# Fitting a helical minibinder to a charged face of inorganic pyrophosphatase

This site on bacterial inorganic pyrophosphatase posed a problem of charge and water. Acidic loops lay near patches of lysine and arginine, with only scattered hydrophobic side chains, and any polar group that a binder buried there needed a partner to replace the water it lost.

Target sequence: MDISKIKIGEVPNKLNAVIEIPYGSNIKYELDKESGAIMVDRVMYSAMFYPANYGFIPNTLADDGDPIDVLVLNEYPIQAGAVIPCRLIGVLLMEDESGMDEKLLAVPVSKIDPRYDDIKTLNDLPKASLDKIKNFFETYKMLEPNKWVKVKEFAGIEKASEILENSIKNYK

Starting binder, 78 residues in three helices: DYKPFLLKLILRKMRRAMYELLADPDLDPGVRAEAEATLRTLNEMARENYDERRRYRAKHGSRAAERMASIALAVMNQ

All structures and effects on binding described here came from computational prediction, not from laboratory experiments. Each variant was built on the best design so far and compared with it.

## 1. R57N/S62G

Binder Arg57, in helix 2, formed a salt bridge with target Asp41 but sat near target Arg42. Binder Ser62, in helix 3, rested against both.

The variant ranked higher, and both edits were kept. Asn57 only grazed the target, while Gly62 made a backbone-to-backbone hydrogen bond with target Asp41. A closer main-chain approach, relief of repulsion, or both may have helped.

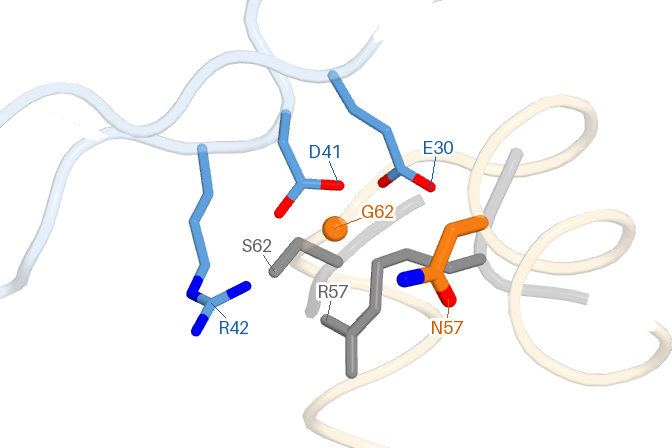
R57N/S62G beside target Glu30, Asp41 and Arg42, with old side chains gray, new ones orange and target residues blue. The close-ups each come from a single predicted structure, whose polar contacts are dashed; the text goes by what most predictions agree on, which may be fewer bonds.

## 2. Y50I/G62L

Binder Tyr50, in helix 2, lay against target Asp66 and Pro67, and Gly62 held the new backbone bond.

A much weaker binder was predicted. Ile50 kept those neighbors and added target Gly65, but Leu62 lost the bond, and binder Arg12 lost its salt bridge to target Asp63. Leucine may have held helix 3 away, though losing the aromatic ring could also have mattered.

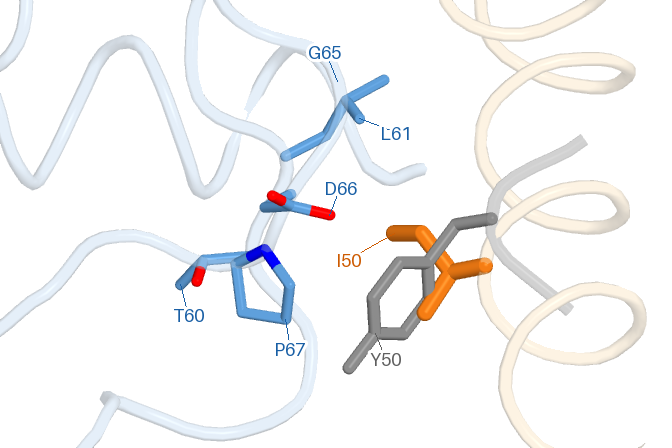
Y50I near target Leu61, Gly65, Asp66 and Pro67.

## 3. K8L/G62A/R63E

Binder Lys8, in helix 1, paired with target Asp66. Gly62 bonded to target Asp41, and binder Arg63 brushed that same stretch of the target.

This variant ranked lower. Leu8 could not replace the salt bridge, Glu63 made no lasting contact, and Ala62 touched target Arg42 without the backbone bond. Even a methyl group may have been too much at 62, though the edit was not isolated.

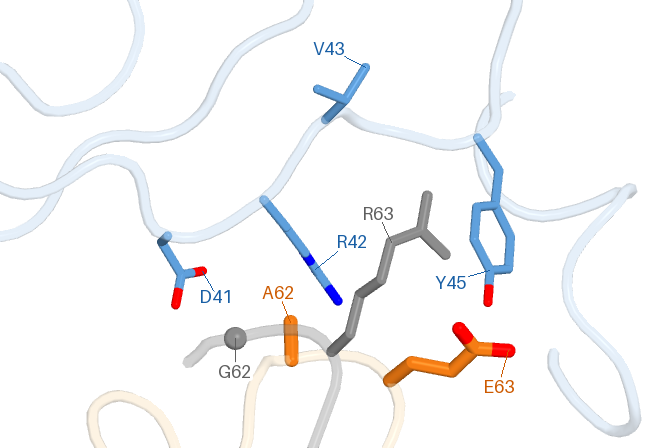
G62A/R63E near target Asp41, Arg42, Val43 and Tyr45.

## 4. N57E/G62S

Binder Asn57 lightly touched target Glu30 and Asp41, next to the backbone bond made by Gly62.

The result was expected to be a weaker binder. Glu57 put a carboxylate beside those acids, a likely source of repulsion. Ser62 hydrogen-bonded to target Arg42 but gave up the main-chain link.

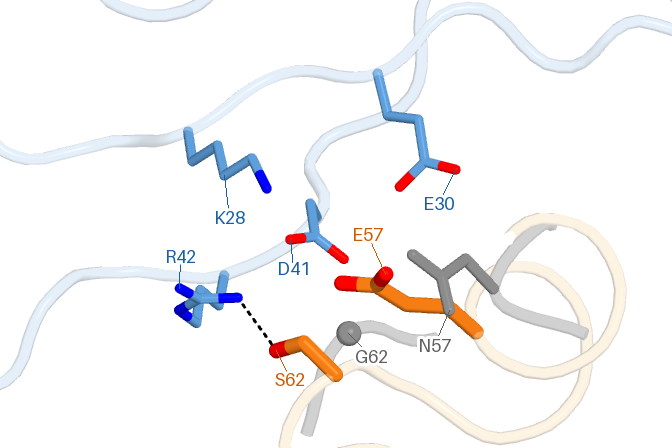
N57E/G62S near target Glu30, Asp41 and Arg42.

## 5. R12I/R15W

In helix 1, binder Arg12 paired with target Asp63 and hydrogen-bonded to the backbone of target Ser98. Binder Arg15 leaned on target Leu61 and bonded to the backbone of target Ala62 and Asp63.

The variant ranked far lower and could not be placed reliably on the target. Hydrophobic side chains probably could not replace guanidinium groups in a loop so rich in oxygen atoms.

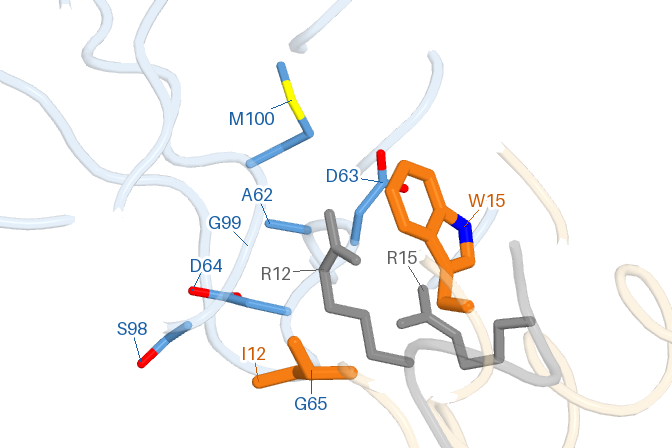
R12I/R15W near target Ala62, Asp63, Asp64 and Ser98.

## 6. L9A/E52Q

Neither binder Leu9, in helix 1, nor Glu52, in helix 2, touched the target consistently.

The ranking hardly moved, and the edits were not kept. Both replacements also stayed off the interface, which probably explained the tolerance.

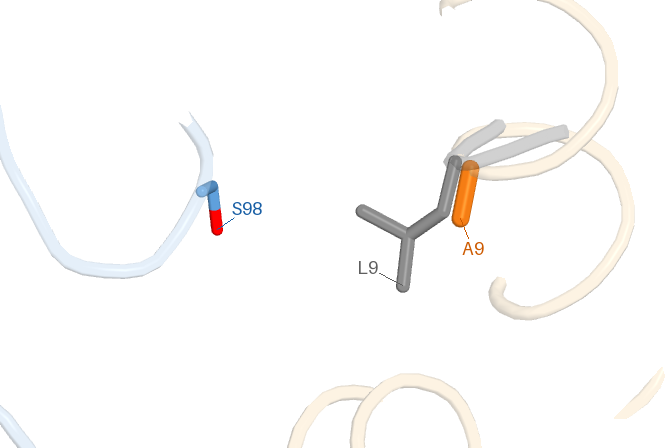
L9A near target Ser98.

## 7. R47M/Y50F

Binder Arg47, in helix 2, lay against target Tyr171 and hydrogen-bonded to its backbone. Tyr50 covered target Asp66 and Pro67.

Predicted binding was weaker. Met47 touched target Leu61 and Tyr171 but made no hydrogen bond, while Phe50 kept the tyrosine's contacts. The missing donor at 47 seemed the likelier cause, although the tyrosine hydroxyl had gone too.

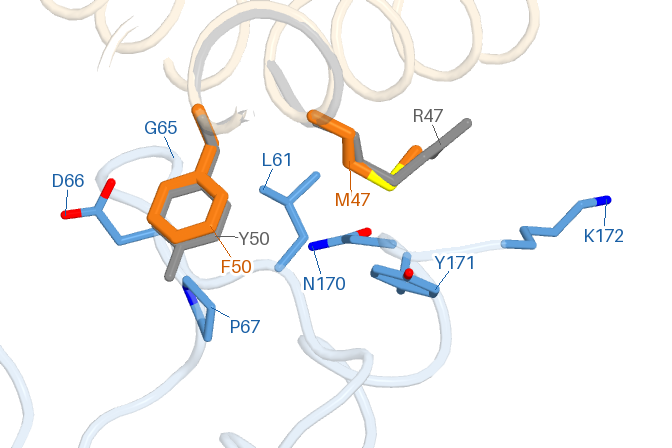
R47M/Y50F near target Leu61, Asp66, Pro67 and Tyr171.

## 8. N43T/A46L

Binder Asn43 and Ala46, in helix 2, both met target Leu61, and Asn43 also bonded to the backbone of target Asn170.

The pair ranked far lower. Thr43 scarcely reached the target, while Leu46 contacted target Leu61 and Gly65. Binder Arg12 lost its salt bridge, and Arg15 lost its hold on target Leu61 and Ala62, suggesting that the added bulk displaced helix 1.

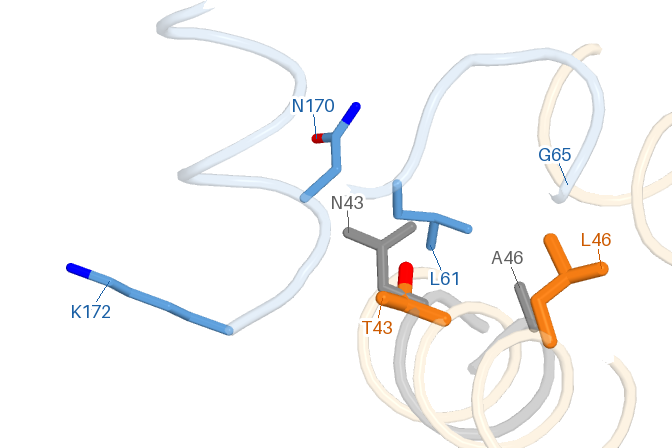
N43T/A46L near target Leu61, Gly65 and Asn170.

## 9. R15E/E66A/L73M

Binder Arg15 gripped the backbone of the target's acidic loop. In helix 3, binder Glu66 paired with target Arg42, and Leu73 rested on target Glu97.

This variant was expected to be a much weaker binder, and no dependable binding arrangement emerged. A glutamate facing backbone carbonyls and aspartates was the most plausible cause, although the other edits could have contributed.

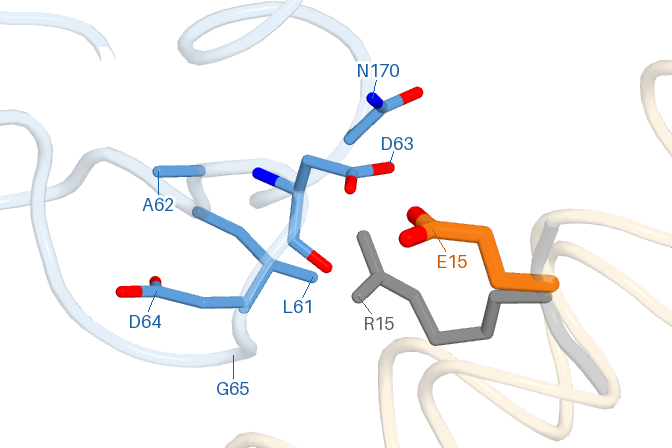
R15E, with the variant overlaid on the earlier design's pose, near target Leu61, Ala62, Asp63 and Asp64.

## 10. Y19R/E20R

In helix 1, binder Tyr19 lay against target Asn170 and hydrogen-bonded to it. Binder Glu20 had no regular partner.

The variant ranked about level and was set aside. Arg19 paired with target Asp63 while binder Arg12 lost that pairing, so the salt bridge apparently just changed hands. Arg20 stayed clear of the target.

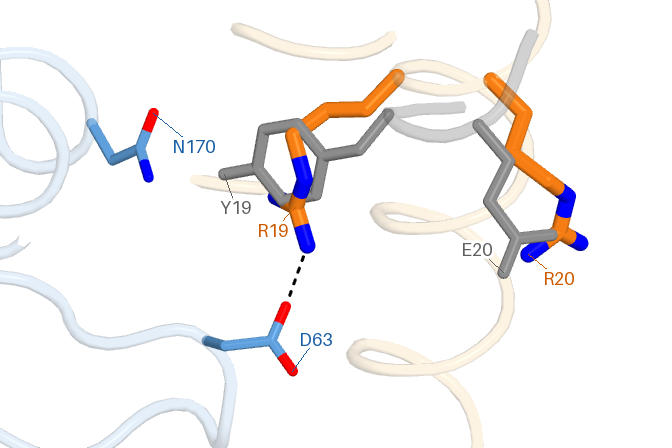
Y19R/E20R near target Asp63 and Asn170.

## 11. A58I/R67E

Binder Ala58, in helix 2, just reached target Asp32. Binder Arg67, in helix 3, made no persistent contact.

The prediction was for a stronger binder, and both edits were carried forward. Ile58 nestled against target Glu30, Asp32 and Met39, and binder Arg54 settled against Glu30. The extra packing may have helped, though Glu67, still off the interface, could have acted indirectly.

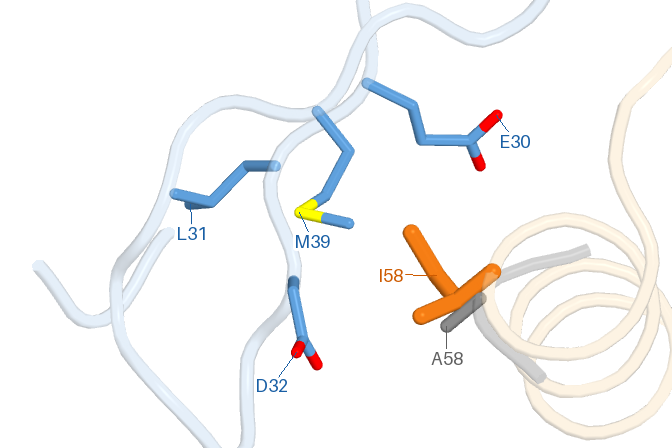
A58I near target Glu30, Leu31, Asp32 and Met39.

## 12. R47H/R53E/E66H

Binder Arg47 contacted target Leu61 and Tyr171, and binder Arg53, in helix 2, paired with target Asp66. Binder Glu66 bridged to target Arg42 and Lys147, close to target Glu144.

The ranking fell sharply. His47 kept the backbone bond to Tyr171 but lost Leu61, and His66 only skimmed the target. Glu53 turned an attraction to target Asp66 into a repulsion, probably a large part of the cost.

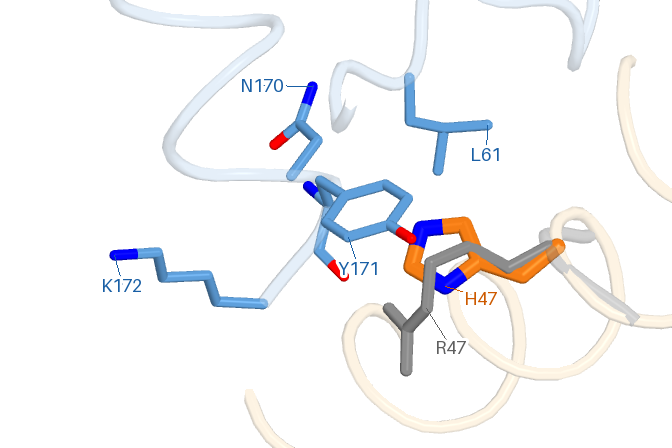
R47H near target Leu61, Asn170 and Tyr171.

## 13. R47K/I58A/E66R

Binder Arg47 again held target Leu61 and Tyr171, Ile58 lay against target Glu30, Asp32 and Met39, and Glu66 paired with target Arg42 and Lys147.

This combination ranked higher and became the best design so far. Lys47 preserved the arginine's packing and backbone bond, while Ala58 touched only target Asp32, so the isoleucine was not essential. Binder Arg66 paired with target Glu144 and lay along target Arg42 and Lys147, and binder Ser70 gained a hydrogen bond to Lys147. These gains may have outweighed the positive charges around Arg66, including target Lys141, but the contacts did not fully explain the improvement.

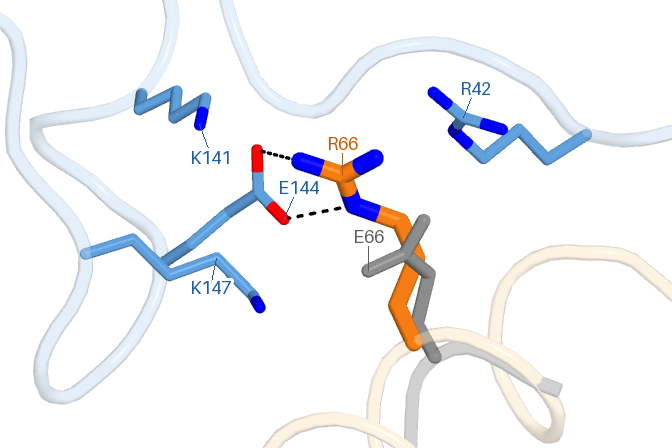
E66R among target Arg42, Lys141, Glu144 and Lys147.

## 14. Y19S/A65P/I71A

Binder Tyr19 bonded to target Asn170, whereas Ala65 and Ile71, in helix 3, had no stable target contacts.

The variant was expected to be a weaker binder. Ser19 and Pro65 made no sustained contact, and Ala71 grazed target Asn146. Binder Arg16 and Asp51 lost their salt bridges to target Asp63 and Lys33, respectively. Unlike the earlier arginine, serine offered no substitute contact, and proline may also have strained helix 3.

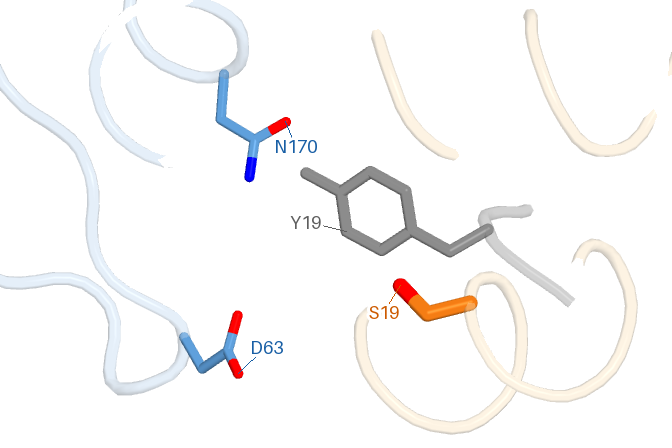
Y19S near target Asp63 and Asn170.

## 15. R12H/R15I/R55Y

Binder Arg12 linked target Asp63 to the backbone of target Ser98 and Met100, while Arg15 bonded to the backbone of target Ala62 and Asp63. Binder Arg55, in helix 2, brushed target Glu34.

These edits ranked far lower, leaving the binder's position uncertain. As in variant 5, losing the reach, charge and hydrogen-bond donors of Arg12 and Arg15 was the probable reason.

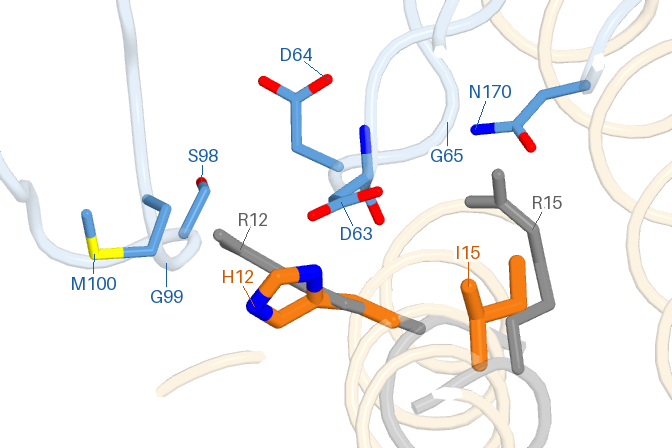
R12H/R15I near target Asp63, Asp64, Ser98 and Met100.

## 16. K8N/R63L

Binder Lys8 touched target Asp64 and paired with target Asp66. Binder Arg63 bonded to the backbone of target Val43 and lay against target Tyr45.

Expected binding was essentially unchanged, and neither edit was kept. Asn8 bonded to the backbone of target Asp64, and Leu63 met target Arg42 and Tyr45. The new contacts may have roughly offset those lost.

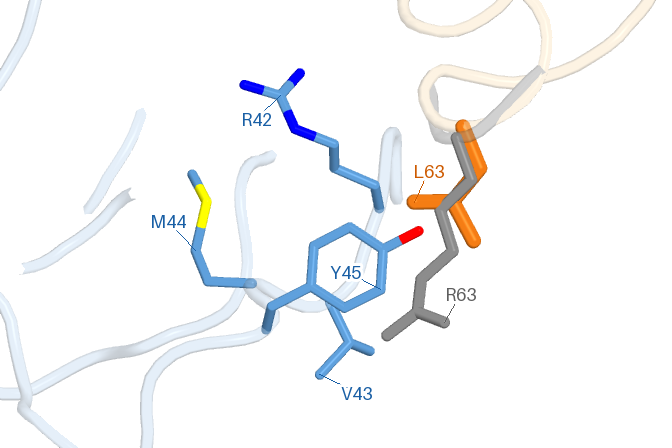
R63L near target Arg42, Val43, Met44 and Tyr45.

## The final design and what the target wants

Variant 13 was the best overall, differing from the start by R47K/R57N/S62G/E66R/R67E. It ranked far higher than the starting binder, and its interface was predicted with confidence.

Final sequence: DYKPFLLKLILRKMRRAMYELLADPDLDPGVRAEAEATLRTLNEMAKENYDERRRYNAKHGGRAAREMASIALAVMNQ

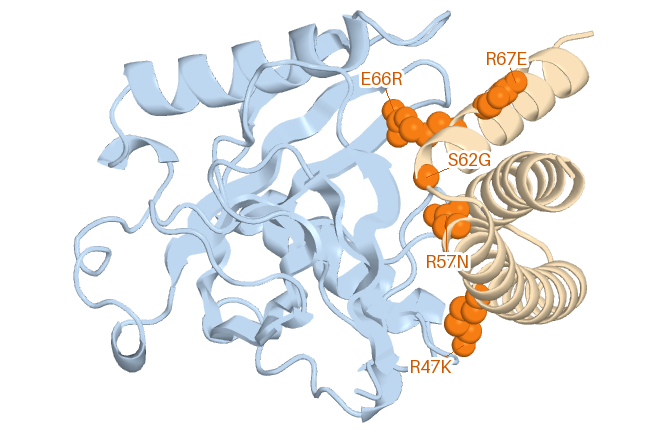
The whole final complex, with the target pale blue, the binder pale orange and side chains that differ from the start as orange spheres.

Edits always came in groups, so preferences at single positions remained inferences. Above all, the predictions favored long, positive hydrogen-bond donors facing the target loop from Leu61 to Asp66. Binder Arg12 and Arg15 appeared central, supported by Arg16 and Arg53, and every variant that replaced Arg15 lost a reliable placement.

In helix 2, they favored Asn43 and a small Ala46 over target Leu61, lysine or arginine at 47 to reach both Leu61 and the Tyr171 backbone, and Tyr50 over target Pro67. In helix 3, they favored Gly62 for its backbone bond to target Asp41, and the best design reached target Glu144 with Arg66. Binder positions 8, 19, 58 and 63 accepted more than one side chain, provided it still touched the target.

The predictions argued against acids at binder positions 15, 53 and 57, added bulk at 46 or 62, and hydrophobic replacements for side chains that hydrogen-bonded to the backbone of the target's acidic loop.